The target is an Ig-like domain-containing protein from the fish group Protacanthopterygii, possibly just one domain of it. Its site spans several strands and neighboring loops, and the binder is a nanobody.

Target sequence: MMRVLYLLLLCETSVQLQCDKTVIQANVGSGFSLLCQYQTNRYLFSKKYWCRGESRSTCVILMDSDHLTNRELRHRSQIIDAQRRGLFIIMTDLKLEDTGVYWVGIDKIHADIMTSINLIVTFVAVSKPMVWPLSSMGDTCWGQPVTVHCASAKGTSVQYTWYQSTQPQDIQFQSSADLHLHCGIVEEDSQYYCSASNDVSSQHSGMVSVQVLKPSEEDCIYRFAMEGKC

Starting nanobody, numbered sequentially: EVQLAESGGGLVEPGGSLRLSCAASGRTSDILFMGWGRQAPGKQRELVATIGIHDGIYYVDSVKGRFTISRDNAKNTVYLQMNSLKPEDTAVYYCNAVEPLDDNVPFVSWGQGTQVTVSS

This is the structural model for those sequences.
């Protein structure tokens, strides 16, 4: 008795507008696709829109199905009314300031049909970066000038800086993901590491050790060890 | 051992698009990065884009905004969508995979390469 009555009380009327998400979590620089279903037998020709605001009454329209798009979002956003296949809201290249409350709405003579979406855009912390050579060095770790790449498996908007390990403090060597070790640049044995950082985190790679076997402007020979091995 | 199979190269006009695919097979459970390098005639290999297992992404400056790297973890496949192609993008494109071996020493595997030619 009570379980049957409970199930009947949960049988809701048809929802006029329903989206596949009510909260969207995304990383800086990523995007989303929101799919909403609406009653096409009633609202097929109604204007649909995407707006931002803490409440229905303060919502500022960003896009609508009549091709109106906010100037700042023109290349980052799209609204597609695919009728029976649904209403799609697409944003790309998300920024931290995009975090906020949004609404999907259907324009009506009386009160509009609206449903809220909470967008949360976050930075992701870096992981310990890994370093590797872009050119083949064979089994012996001997080589001509080499480029060593630094990458973090995780993290948003990661910046990379190479440091030379020195006393009394390390010095910035190159400001890029790549360490370029051309002949003439390294004249004595040295050690380098990469720092990967973003607004919320920073981590260091293992050491890249360079042994100068033959210093030369054009015909140098180096021996490399990465993460202490060669 | 990781084996890499590239596809999707070809001849395209300036402004056109191509999509490269690279499927990894074999011992793939330890791959931390997959990506694409390229080598034009007479030039050194440069890294074009990489994607880490936790979505850390890198692009070389010359392709930012035009190329997009993505992956399908279920298929161990990485893709490079190349839009607004220019003659200077002409190169052999190589897929790579990076895994940590014993003592976290990086091991880099490269594919055989696929030719991309951008000319009118």
């Amino acid at each position: 008795m009570m379980r049957v009555l409970y199930l009947l009380l949960l049988c809701e009327t048809s929802v006029q507008l329903q989206c596949d998400k009510t909260v969207i979590q995304a990383n800086v620089g990523s995007g989303f696709s929101l799919l909403c279903q609406y009653q096409t037998n009633r609202y097929l020709f109604s204007k649909k829109y995407w707006c931002r605001g803490e409440s229905r009454s303060t919502c500022v329209i960003l896009m609508d199905s009549d091709h109106l798009t906010n100037r700042e979002l023109r290349h980052r956003s799209q609204i597609i009314d695919a009728q029976r296949r649904g209403l799609f809201i697409i944003m790309t290249d998300l920024k931290l300031e995009d975090t906020g409350v949004y609404w999907v709405g259907i324009d009506k003579i009386h009160a509009d049909i609206m449903t809220s979406i909470n967008l949360i855009v976050t930075f992701v912390a870096v992981s310990k970066p890994m370093v590797w050579p872009l050119s083949s060095m064979g089994d012996t770790c001997w080589g001509q000038p080499v480029t060593v790449h630094c990458a973090s498996a995780k993290g948003t908007s990661v910046q990379y800086t190479w440091y030379q390990s020195t006393q009394p403090q390390d010095i910035q060597f190159q400001s890029s993901a790549d360490l370029h070790l051309h002949c003439g640049i390294v004249e004595e044995d040295s050690q380098y590491y990469c720092s990967a950082s973003n607004d919320v985190s920073s981590q260091h790679s293992g050491m890249v050790s360079v042994q100068v076997l033959k210093p030369s402007e054009e015909d140098c020979i180096y021996r490399f060890a990465m993460e202490g091995k060669c | 051992e990781v084996q890499l199979a590239e596809s999707g190269g070809g001849l395209v006009e300036p402004g056109g698009s191509l999509r490269l695919s690279c499927a990894a097979s074999g011992r793939t459970s330890d791959i931390l990065f997959m990506g694409w390098g390229r080598q034009a005639p007479g030039k050194q290999r440069e890294l074009v884009a990489t994607i880490g297992i936790h979505d850390g992404i890198y692009y070389v400056d010359s392709v930012k905004g035009r190329f997009t790297i993505s992956r399908d973890n279920a298929k161990n496949t990485v893709y490079l969508q190349m839009n607004s192609l220019k003659p200077e993008d002409t190169a052999v494109y190589y897929c790579n995979a990076v895994e940590p071996l014993d003592d976290n020493v990086p091991f880099v595997s490269w594919g055989q390469g696929t030719q991309v030619t951008v000319s009118s």

Initially, the binder's Phe33 and Pro106 rest against target Met130 and Trp132, while CDR2 makes backbone hydrogen bonds with target Ala153. All structures and binding effects here are computed, not measured.

## Trial 1

Q: Binder Asp55 grazes target Ala153 and Gly155, and binder Asn104 grazes target Met130 and Glu227. What follows from Asp55 to Tyr with Asn104 to Gln?

A: The pair is predicted to impair binding severely. No reliable pose emerges, and such faint original contacts do not explain why.

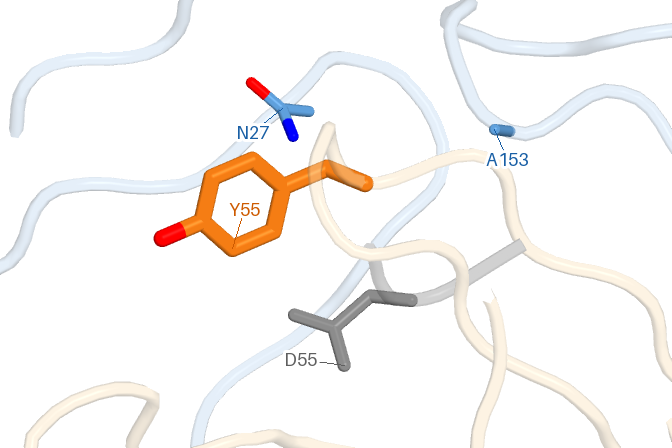
Asp55 to Tyr near target Asn27 and Ala153, with the old side chain gray, the new orange and target residues blue. Here and below, any dashes link polar atoms that lie close in one sampled model; some don't hold up in repeat predictions, and the text doesn't count them.

## Trial 2

Q: Binder Leu32 touches target Met130, while binder Phe33 covers target Met130, Trp132 and Ala151 through Ala153. How do Leu32 to Thr and Phe33 to Trp fare?

A: They greatly underperform in silico, with no dependable pose. Tryptophan may crowd this patch, or threonine may offer too little nonpolar surface.

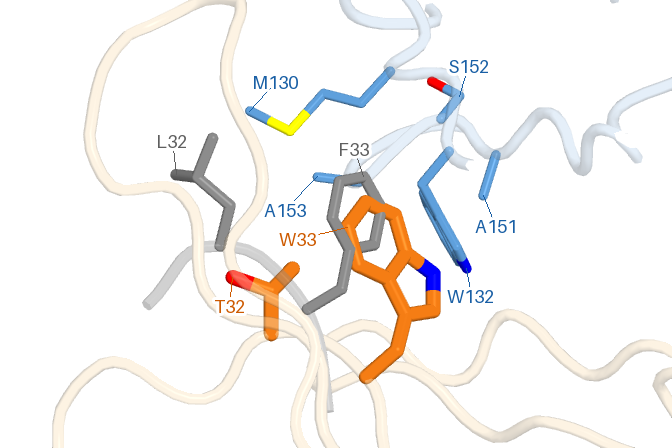
Leu32 to Thr and Phe33 to Trp, with target Met130, Trp132 and Ala153.

## Trial 3

Q: Binder His54 shares a backbone hydrogen bond with target Ala153 and touches Lys154; binder Val108 meets target Trp132. What about His54 to Leu with Val108 to Tyr?

A: The variant is predicted to bind worse. Its placement is uncertain, and either edit could be responsible.

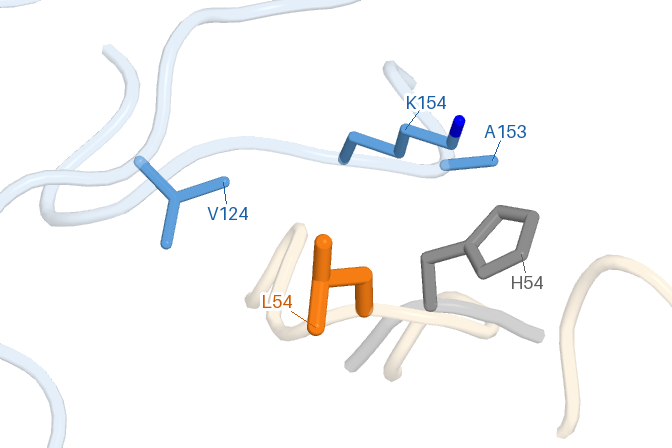
His54 to Leu, with target Val124, Ala153 and Lys154.

## Trial 4

Q: The binder's Pro100 and Asn104 skim target Met130, and its Val108 meets target Trp132. What do Pro100 to Val, Asn104 to Asp and Val108 to Leu do?

A: Predicted binding is about unchanged, so the start remains the running best. Val100 settles against target Met130 and Leu108 also reaches target Leu134, without evident net benefit.

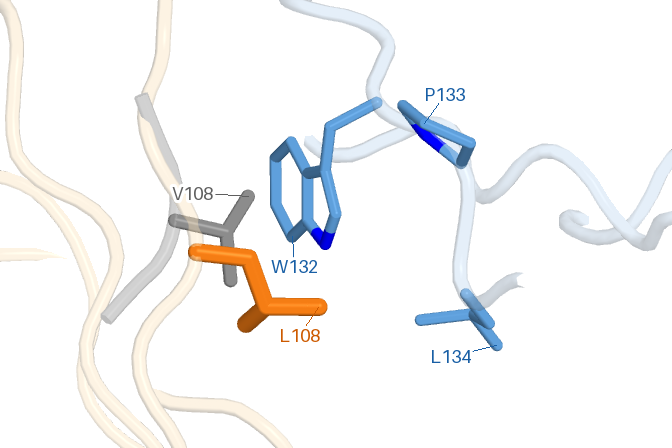
Val108 to Leu, with target Trp132, Pro133 and Leu134.

## Trial 5

Q: Binder Leu101 has no steady partner, and binder Asn104 only brushes target Met130 and Glu227. Do Leu101 to Ile and Asn104 to Asp matter?

A: They are predicted to improve binding, and both enter the running best. Neither gains contacts, and binder Leu32 leaves target Met130, so contacts do not explain the result.

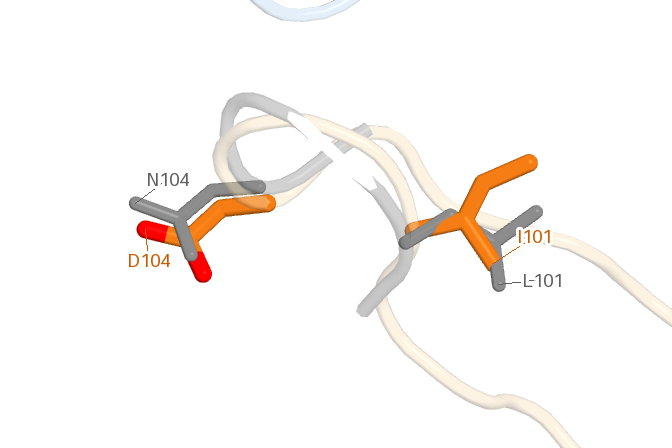
Leu101 to Ile and Asn104 to Asp, with no target residue near enough to draw.

## Trial 6

Q: Binder Val98 lies against target Trp132, which binder Asn96 grazes; binder Asp102 brushes target Lys229. What comes of Asn96 to Glu, Val98 to Pro and Asp102 to His?

A: The trio is predicted to destabilize the complex greatly. No convincing pose is found; proline may distort the base of CDR3, though its effect is not isolated.

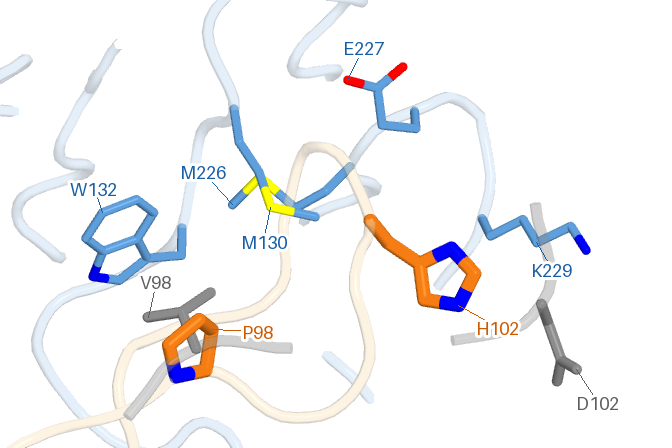
Val98 to Pro and Asp102 to His, laid onto the earlier pose, with target Met130, Trp132 and Lys229.

## Trial 7

Q: Binder Gly52 skims target Ala153, and binder Tyr58 leans on target His149 and Ala177. How about Gly52 to Met with Tyr58 to Asn?

A: This design is predicted to bind far worse and cannot be placed reliably. Added bulk at 52, the lost ring at 58, or both could be responsible.

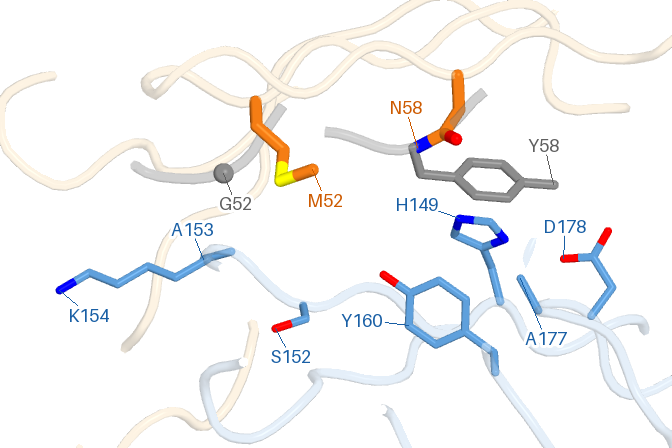
Gly52 to Met and Tyr58 to Asn, with target His149, Ala153 and Ala177.

## Trial 8

Q: With binder Gly52 just reaching target Ala153, what does Gly52 to Ser do alone?

A: It outperforms the running best in silico and is kept. Ser52 nestles against target Ala153 and hydrogen-bonds to its backbone, while binder His54 trades its own bond there for packing. A small polar side chain seems to suit this gap.

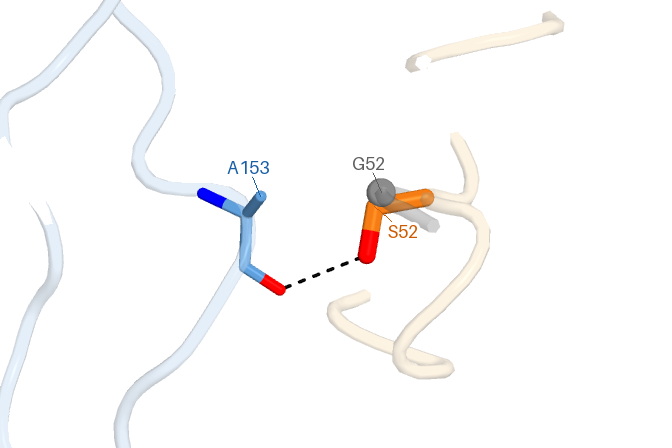
Gly52 to Ser, with target Ala153.

## Trial 9

Q: Binder His54 now rests on target Ala153 and Lys154, and binder Pro100 on target Met130. What follows from His54 to Met with Pro100 to Leu?

A: They are predicted to impair binding sharply. Leu100 retains target Met130, but Met54 loses target Lys154 and binder Pro106 loses target Trp132. Along with other shifted contacts, this suggests the loops sit less well.

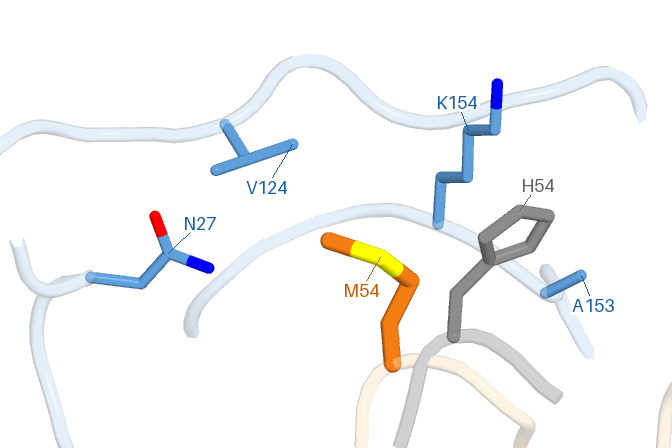
His54 to Met, with target Ala153 and Lys154.

## Trial 10

Q: Binder Ser52 hydrogen-bonds to the backbone of target Ala153. What happens with Ser52 to Phe?

A: The edit is predicted to destabilize the complex severely, leaving no trustworthy pose. Phenylalanine lacks the hydroxyl and is probably too large for the space.

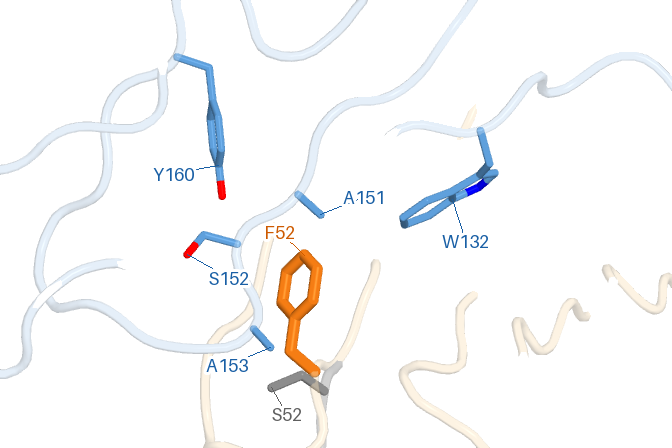
Ser52 to Phe, laid onto the earlier pose, with target Trp132, Ala153 and Tyr160.

## Trial 11

Q: Binder Gly56 now grazes target Ala153, Val105 touches target Lys229, and Pro106 covers target Met130 and Trp132. How do Gly56 to Asn, Val105 to Tyr and Pro106 to Gly fare?

A: Together they are predicted to stabilize the complex, and all three are carried forward. Asn56 hydrogen-bonds to the backbone of target Ser152. Tyr105 lies against target Val131, Gly206, Met226 and Glu227 and bonds to the backbone of Met207. Binder Gly106 and Asp104 both form backbone hydrogen bonds with target Val131. Glycine supplies the amide hydrogen that proline lacks, which may let CDR3 pair with this strand, but no single edit can take the credit.

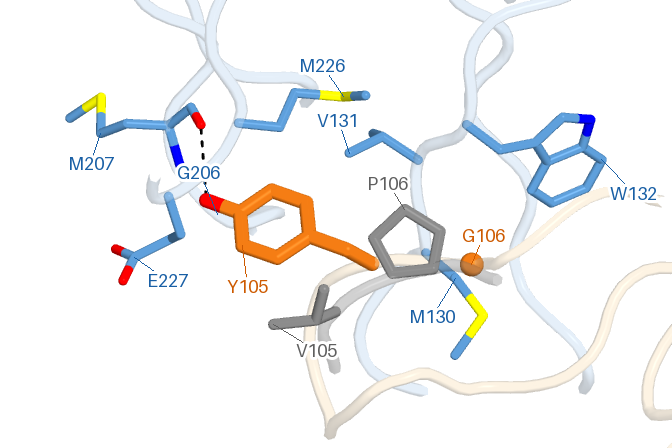
Val105 to Tyr and Pro106 to Gly, with target Val131, Met207 and Met226.

## Trial 12

Q: Binder Thr50 brushes target Trp132 and His149, Tyr58 rests on target His149 and Ala177, and Gly106 bonds to target Val131. What about Thr50 to Asp, Tyr58 to Gln and Gly106 to Leu?

A: The variant underperforms in silico. Asp50 and Gln58 hydrogen-bond to target His149, but both backbone bonds to target Val131 disappear. That lost pairing may outweigh the new polar contacts.

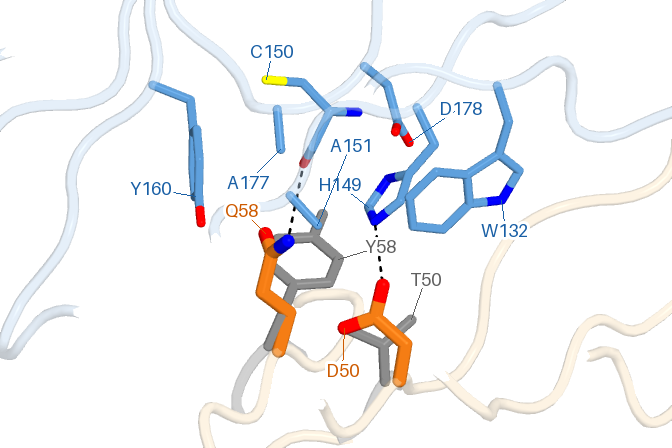
Thr50 to Asp and Tyr58 to Gln, with target His149, Cys150 and Tyr160.

## Trial 13

Q: Binder Ser52 bonds to target Ala153, and binder Tyr58 contacts target His149 and Ala177. What do Ser52 to Gly and Tyr58 to Leu do?

A: The resulting design is predicted to bind worse. Leu58 keeps both partners and adds target Tyr160, whereas Gly52 makes no steady contact. Losing serine's hydrogen bond is the likelier cause, consistent with trial 8.

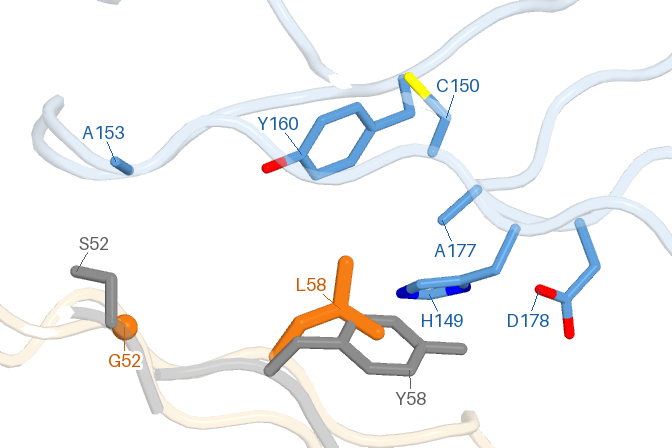
Ser52 to Gly and Tyr58 to Leu, with target His149, Ala153 and Tyr160.

## Trial 14

Q: Binder Val98 touches target Trp132, while binder Asp104 now forms a salt bridge with target Lys128 and a backbone bond with Val131. What comes of Val98 to Arg with Asp104 to Trp?

A: These edits are predicted to impair binding. Trp104 keeps the backbone bond and covers more of the target, including Met226 and Glu227, but forfeits the salt bridge. That may be the cost, or Arg98 may place its charge poorly against target Trp132.

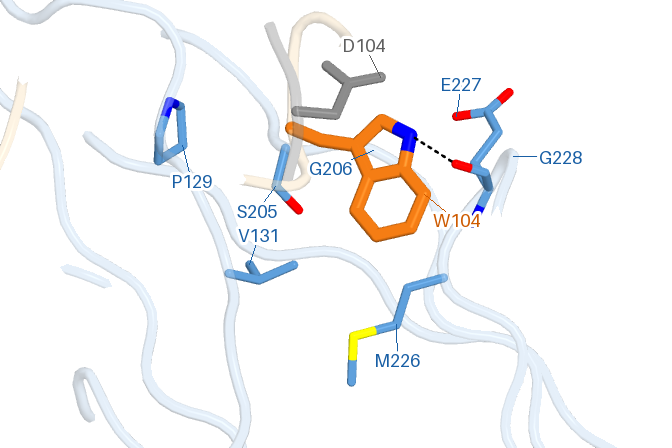
Asp104 to Trp, with target Val131, Met226 and Glu227.

## What the target wants

The overall best is the design from trial 11, predicted to bind far better than the start, with a confidently modelled interface. It carries Gly52 to Ser, Gly56 to Asn, Leu101 to Ile, Asn104 to Asp, Val105 to Tyr and Pro106 to Gly.

Final sequence: EVQLAESGGGLVEPGGSLRLSCAASGRTSDILFMGWGRQAPGKQRELVATISIHDNIYYVDSVKGRFTISRDNAKNTVYLQMNSLKPEDTAVYYCNAVEPIDDDYGFVSWGQGTQVTVSS

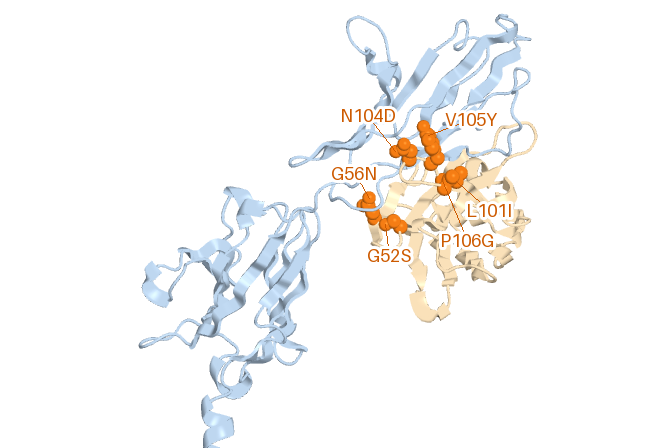
The final complex, target pale blue and binder pale orange, with side chains that differ from the start as orange spheres.

The predictions favor nonpolar cover over target Met130 and Trp132, supplied by binder Leu32, Phe33, Val98, Pro100 and Val108. Beside target Ser152 through Lys154, they favor a small hydrogen-bonding serine at binder position 52, the only gain traced to a single edit. Binder His54 and Asn56 accompany it, and binder Tyr58 covers target His149.

In CDR3, the favored combination is an acid at 104 facing target Lys128, tyrosine at 105 and glycine at 106, with the backbone paired to target Val131. The predictions argue against bulk at binder position 52 and, less certainly because those edits come in groups, against replacing Phe33, His54, Tyr58 or Val98, or trading the backbone pairing or salt bridge for extra contacts.